This site on the cell division protein FtsZ from Bacteroidales poses a mixed chemical problem. Its helices, strands and loops present hydrophobic side chains alongside charged and polar groups, so a binder must cover the former without stripping water from the latter and leaving them unpaired. The starting point is a helical minibinder of 71 residues. Every structure and binding outcome described here is a computational prediction, not a measurement.

Target sequence: MNDDKTLLDSLAVEEAIQNDESYKFPYGNYKIIGDTGEIDRIINTCGVINVDIIDITSTLSTEADNYVAVGYAEGEGCIANAFKDAVGKLPAGMESISKMLSNIWISKGVEQQGNEMSALTDLIKCMSPDIDICWGFAWDESLEGQQAKATLIAVDVKARATSVMGNLT

Starting binder: RRSLEERAERLRERLERFIERNGMEGERERMFEKLDEFVEKVEDEELYAEVFSKLDIEFIREVIAIALENQ

Predicted starting complex, target first:
């Protein structure tokens, strides 16, 4: 069931990229708060380690609100700081999020020594172990020097459950 | 929730496309060796169940480093 549709969607994304076209994801069954164009951009990216459409469909929920947020940072620590910037734009705290997908966009001018990635790893160690995060990384030629962009999809399962319980009181 | 095998296969597919797109065929064996090391490390039951998504960053860091060496 899901495997068959997900496989067909994955082949469609691969065919679109191979033909220099953009895949359009059908969002009709999801409540998305934020710019779905950012999700389309992630799906259509052929970067370092790409998120695939299976990761998108595994993250998005038909039963909960799906938040899309974008963060940006420059200078030392830009990768970790872009991620933090994106998280800060989410309406819920980190503790209310059960699933997250993050694509990090970097310039080739970002210093790729362990310091930038180590700062991100240190930040992640402080996050709830209950959050399931899927990561993607890509080059973005519009970024220069030490610049990074983070796009997040975050699913707030606790907020939807709270709403149901709130209606019963 | 995806199994480790399903996620590793998808990482393998993504790495294949990265190699093809960026002309990294000369580094193919080295990059896939890193993927195999990552999968073996994550198959340790103490690491896999609690930290799978966090370990992706270490693998991605190594792939990025290899790619930049060849630019």

The starting binder cannot be placed reliably on the target. Each trial alters the template, meaning the best design so far, and is compared with it. Changes always refer to binder residues.

## Trial 1: Two arginines and a serine

R14M+R21V+S53W ranks lower than the starting design. It removes two positive charges from helix 1 and adds a bulky ring to helix 3. Neither design has a dependable pose, so contacts cannot explain the difference.

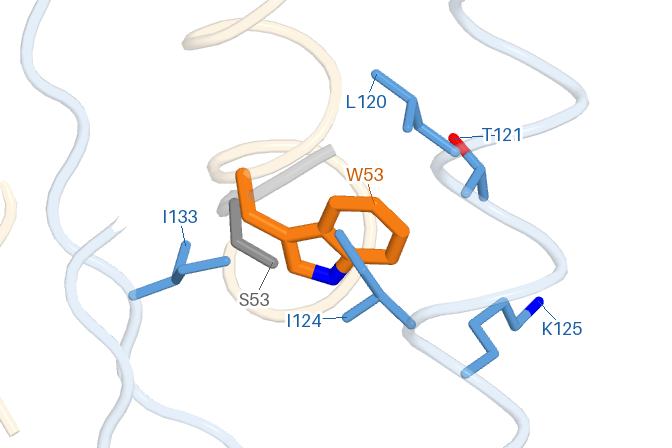
S53W near target L120, I124 and I133, with the old binder overlaid on the new pose (old side chain gray, new one orange, target residues blue). Here and below, any dashes link polar atoms that lie close in one sampled model; the description keeps to bonds found in a majority of the models.

## Trial 2: A ring and two shorter side chains

R2Y+L11A+I60V is predicted to impair binding. Shortening L11 and I60 removes hydrophobic bulk from helices 1 and 3, but with the binder's position still uncertain, the cause remains open.

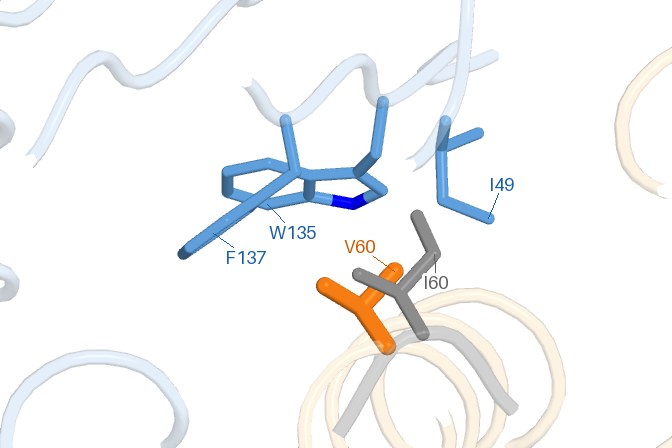
I60V beside target I49, W135 and F137.

## Trial 3: Lysine at position 14

R14K is predicted to bind more tightly and becomes the template. The binder now has a defined pose, in which K14 on helix 1 forms a salt bridge with target D55. Arginine carries the same charge, so that bridge alone does not explain the preference for lysine.

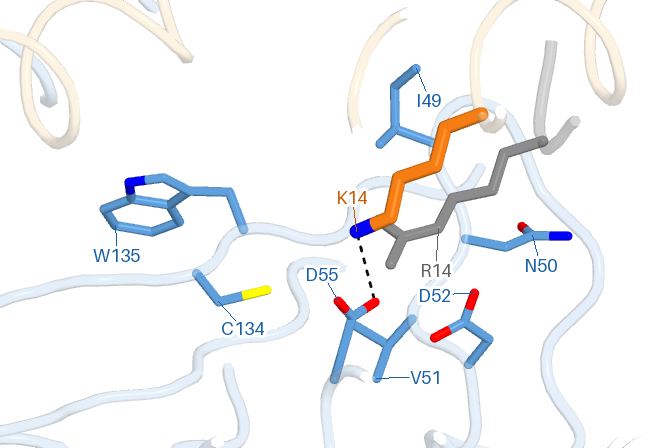
R14K with target N50, D52 and D55.

## Trial 4: Methionine at position 10

R10M scores below the template. R10 forms salt bridges with target D52 and D55 while lying against target I54. Methionine offers a hydrophobic chain but no charge, and the pose becomes uncertain, suggesting that this acidic patch needs a positive partner.

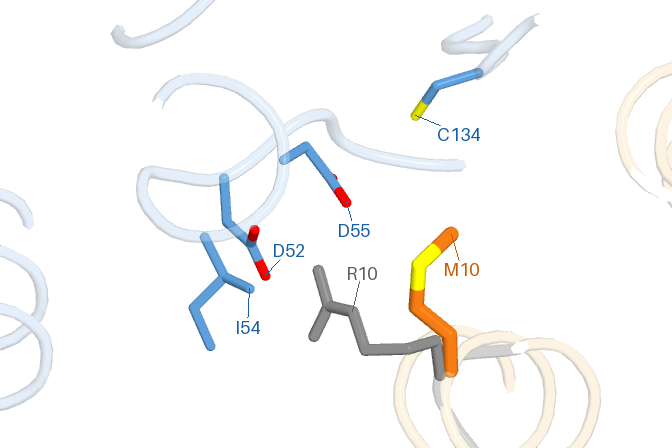
R10M overlaid on the earlier pose, near target D52, I54 and D55.

## Trial 5: Histidine and glutamine

R17H+I57Q is predicted to be severely damaging. In the template, R17 pairs with target D52, and I57 on helix 3 rests against target L120 and W135. The variant has no reliable placement. Burying a polar amide on that hydrophobic surface is plausibly costly, though the loss of arginine may contribute.

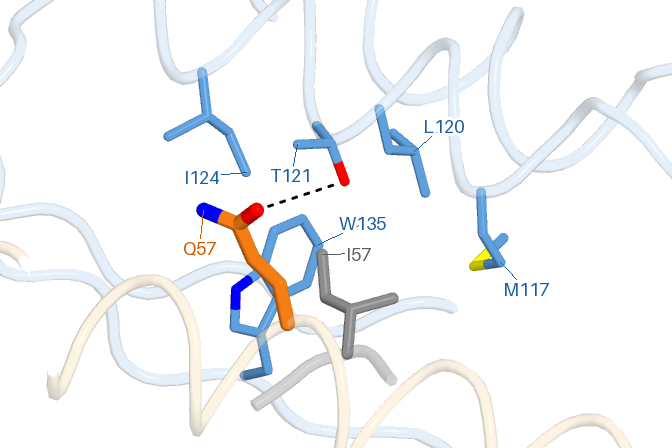
I57Q among target M117, L120, T121 and W135.

## Trial 6: Positions 21, 53 and 60

With R21T+S53V+I60N, the design is predicted to bind more weakly. Beforehand, R21 touches target C46, S53 lies against target I133 with a backbone hydrogen bond to W135, and I60 covers target I49 and F137. Afterwards the pose is unresolved. Asparagine seems a poor match for those last nonpolar partners, but its effect is not isolated.

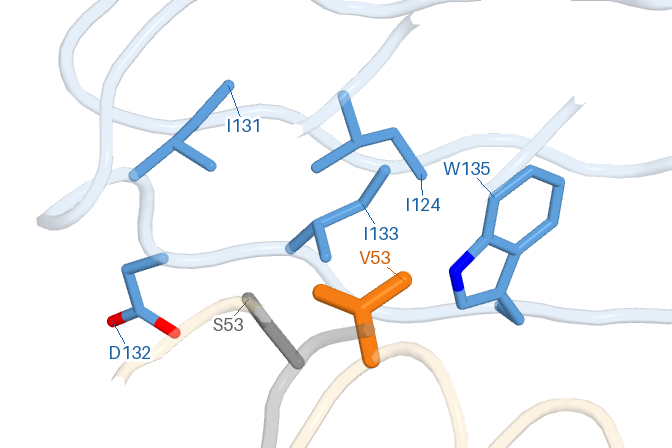
S53V near target I124, I133 and W135.

## Trial 7: Two charge reversals

K14E+R17D ranks far lower. The original side chains form salt bridges with target D55 and D52, respectively. Reversing both would set carboxylates against carboxylates, and that repulsion probably explains why no convincing pose remains.

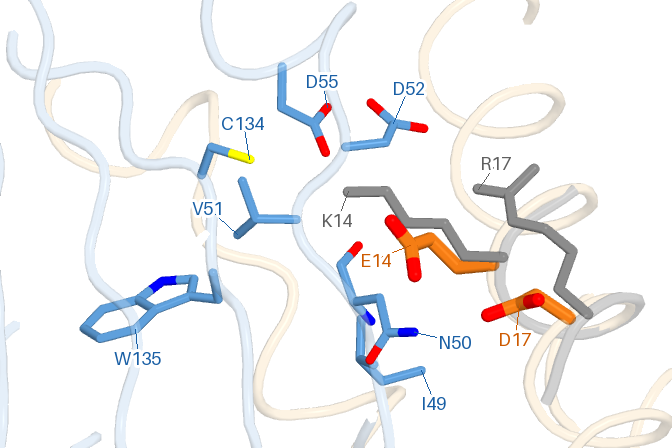
K14E+R17D overlaid on the earlier pose, near target N50, D52 and D55.

## Trial 8: Lysine and phenylalanine on helix 3

I60K+L68F is predicted to be damaging. In the template, I60 sits against target I49 and F137, and L68 against target W139; the variant cannot be positioned with confidence. Lysine would bring a charge onto a greasy surface, although the larger ring at 68 could also be responsible.

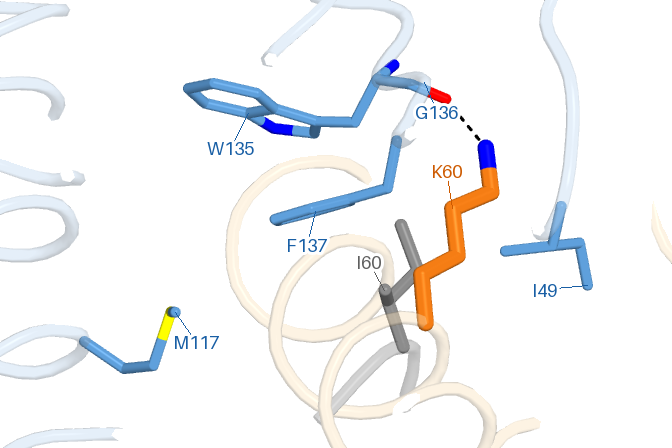
I60K beside target I49, W135 and F137.

## Trial 9: Histidine and methionine

E50H+K54M is predicted to improve binding, and both changes carry forward. Where E50 merely leans on target P129, H50 also hydrogen-bonds to that residue's backbone and pairs its own backbone with that of target I131. M54 keeps the lysine's contacts with target I124 and K125 and adds T121. Methionine plausibly suits this helical face because it packs without placing a positive charge beside target K125, but either change could drive the gain.

Elsewhere, binder A49 settles against target D130 and D132, and K14 against target N50, while R17 gives up its bridge to target D52.

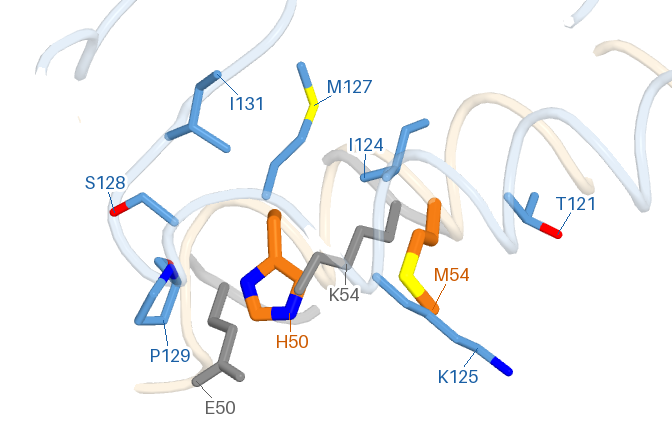
E50H+K54M with target T121, I124, K125, P129 and I131.

## Trial 10: Larger residues at 49 and 50

A49I+H50Y scores below the new template. A49 makes a main-chain hydrogen bond with target P129 and fits against D130 and D132, whereas I49 only grazes target D130 and I131. Y50 rests on target K125 and lacks the histidine's bonds to the loop. The added bulk seems to keep the two backbones apart.

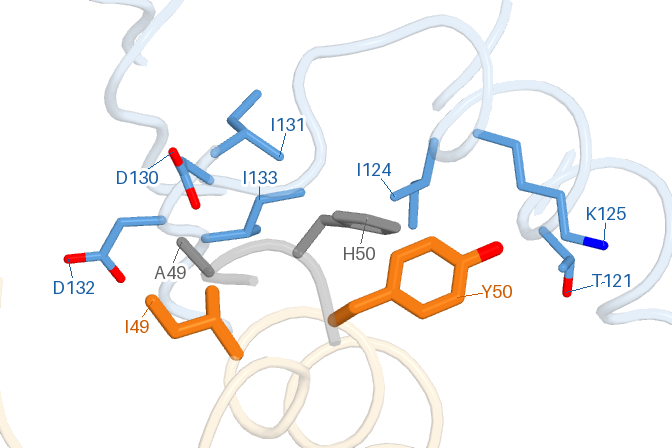
A49I+H50Y near target K125, D130, I131 and D132.

## Trial 11: Histidine at position 17

On its own, R17H ranks lower. In this template R17 forms a salt bridge with target E14, while histidine just brushes target C46. Binder V63 gains a contact with target I49, but K14 stops packing against target N50. The lost charge pair is a likely cause, and the larger drop in trial 5 hints that I57Q carries a cost of its own, although the templates differ.

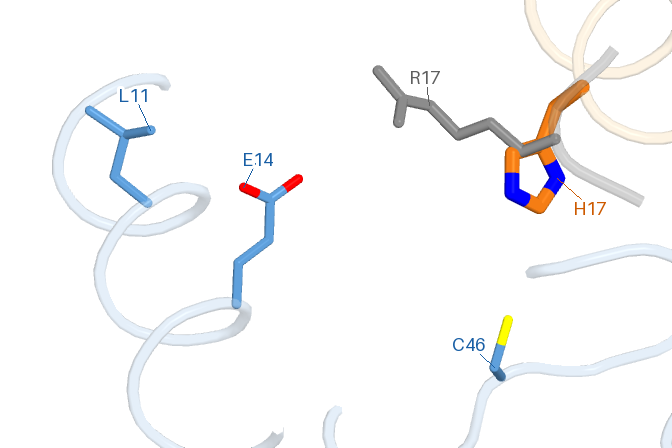
R17H with target L11, E14 and C46.

## Trial 12: Two asparagines

R7N+F18N is predicted to bind much more weakly. R7's salt bridge with target D132 disappears, and N7 finds no lasting partner. F18 covers target V48 and W139, whereas N18 turns to target I49 and the backbone of N50.

Binder N22 gains a hydrogen bond to target G47, but helix 3 loosens: A49 leaves target D130 and D132, and H50 loses its backbone pairing with target I131. Small amides apparently cannot replace both a charge pair and a broad aromatic contact.

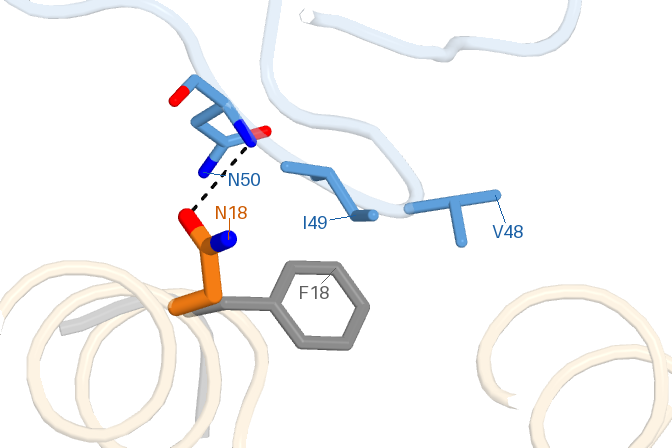
F18N near target V48, I49 and N50, with the old binder overlaid on the new pose.

## Trial 13: Arginine and tyrosine

F18R+I57Y scores far below the template. F18 lies on target V48 and W139, and I57 nestles among target M117, L120, T121, W135 and F137. With both replaced, no trustworthy pose emerges. Charge on the first hydrophobic patch and crowding in the second are both reasonable explanations.

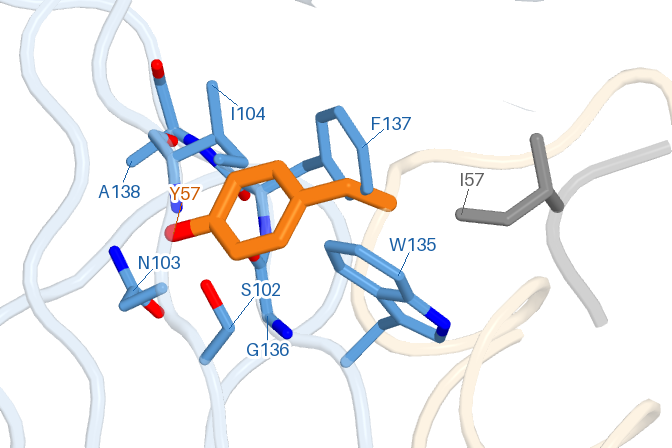
I57Y overlaid on the earlier pose, with target I104, W135 and F137.

## Trial 14: Positions 14, 21 and 60

K14H+R21Q+I60W is predicted to impair binding greatly. H14 keeps the hydrogen bond to the backbone of target N50 and touches I49, but loses the salt bridge to D55. Q21 moves from target C46 and G47 to N50, and W60 retains target I49 but not F137.

The whole binder shifts. R7 and R17 gain contacts, but R10 leaves target I54, A49 leaves target D132, and H50 loses its backbone bond to target I131. So broad a rearrangement cannot be assigned to one change.

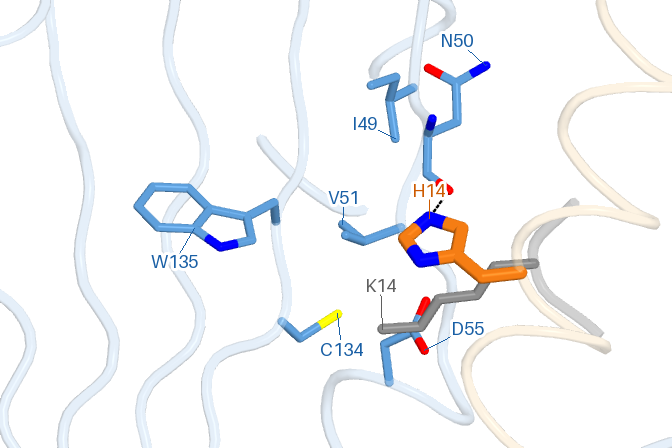
K14H near target I49, N50 and D55, with the old binder overlaid on the new pose.

## Trial 15: Arginine and glutamine

The pair K14R+H50Q ranks much lower. R14 preserves the lysine's interactions with target N50 and D55, even adding a hydrogen bond to N50 and packing against I49, which binder F18 now also touches. Q50, however, keeps none of the histidine's hold on target P129 and I131. The contacts point to position 50, yet trial 3 favors lysine over arginine at 14, so both may contribute.

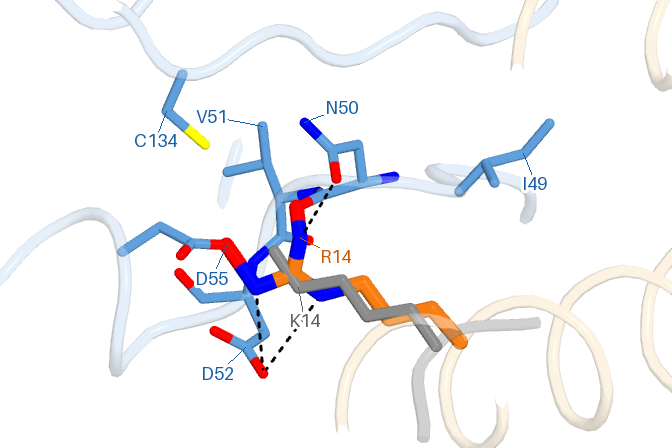
K14R with target I49, N50 and D55.

## Trial 16: Positions 48, 53 and 57

Y48R+S53A+I57V is predicted to be advantageous and becomes the template. In the loop before helix 3, R48 keeps the tyrosine's contact with target P129 and adds a salt bridge to D130. A53 stays against target I133, trading the serine's hydrogen bond to that residue for a backbone bond to target W135.

V57 holds target L120, T121 and W135 but no longer reaches M117 or F137. Binder I64 also loses target F137, while H50 gains target S128. The new charge pair, or a closer fit of the smaller residues, may outweigh the lost packing.

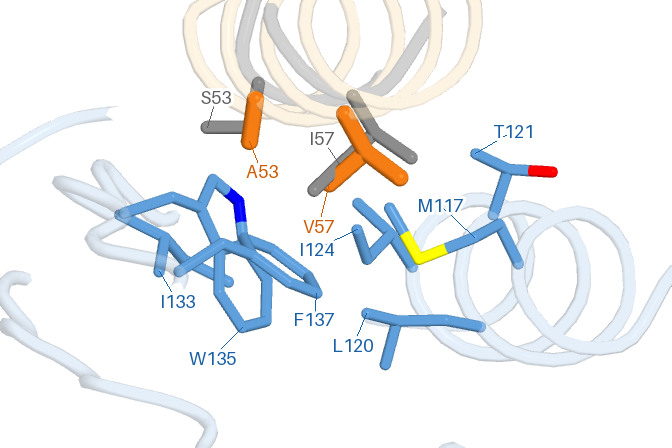
S53A+I57V among target L120, T121, I133 and W135.

## Trial 17: Phenylalanine and alanine

R2F+D56A scores above the template, and both changes are kept. R2 has no consistent partner, whereas F2 lies against target I54 and S58. Its neighbor R1 now contacts target K99 and forms a salt bridge with target D132. A56 only skims target W135, on which the aspartate rests. The gain could come from anchoring the amino terminus, from removing a charge beside the tryptophan, or both.

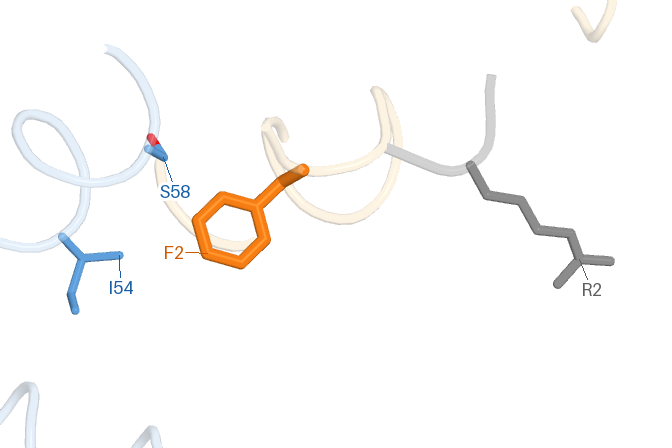
R2F beside target I54 and S58, with the old binder overlaid on the new pose.

## The resulting design

The best design is that of trial 17, carrying R2F+R14K+Y48R+E50H+S53A+K54M+D56A+I57V. It ranks far higher than the start, and its interface is predicted with confidence.

Final binder: RFSLEERAERLREKLERFIERNGMEGERERMFEKLDEFVEKVEDEELRAHVFAMLAVEFIREVIAIALENQ

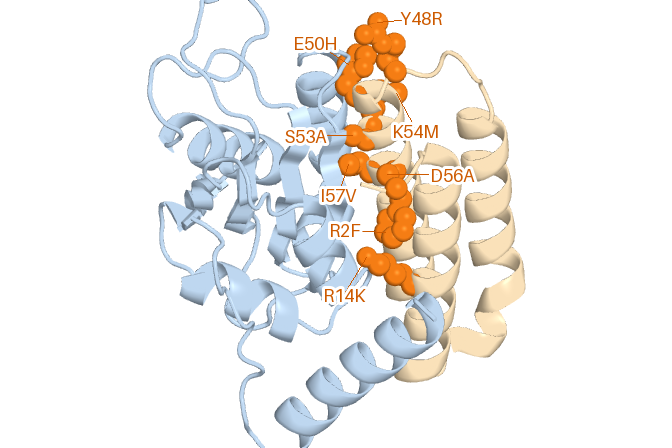
The whole final complex, with the target pale blue, the binder pale orange and side chains that differ from the start as orange spheres.

## What this target wants

The predictions favor positive side chains facing the target's aspartates: binder R10 and K14 at the D52 and D55 patch, R1 and R7 at D132, and R48 at D130. Lysine is preferred to arginine at 14, and arginine to histidine at 17.

They also favor hydrophobic packing. Binder F18 and I64 cover target V48 and W139, L68 joins them at W139, I60 meets target I49 and F137, and F2 caps target I54. Binder M54 and V57 supply moderately sized nonpolar side chains to the target helix bearing L120, T121 and I124.

Along target P129 to W135, the preferred arrangement is a close approach with backbone hydrogen bonds, using alanines at binder positions 49 and 53 and histidine at 50.

The predictions disfavor removing or reversing the positive charges that helix 1 presents to the target, putting polar, charged or larger residues at 18, 57 or 60, and enlarging A49 or replacing H50. Only the preferences at 10, 14 and 17 rest on single changes; the others are inferred from combined changes and modelled contacts.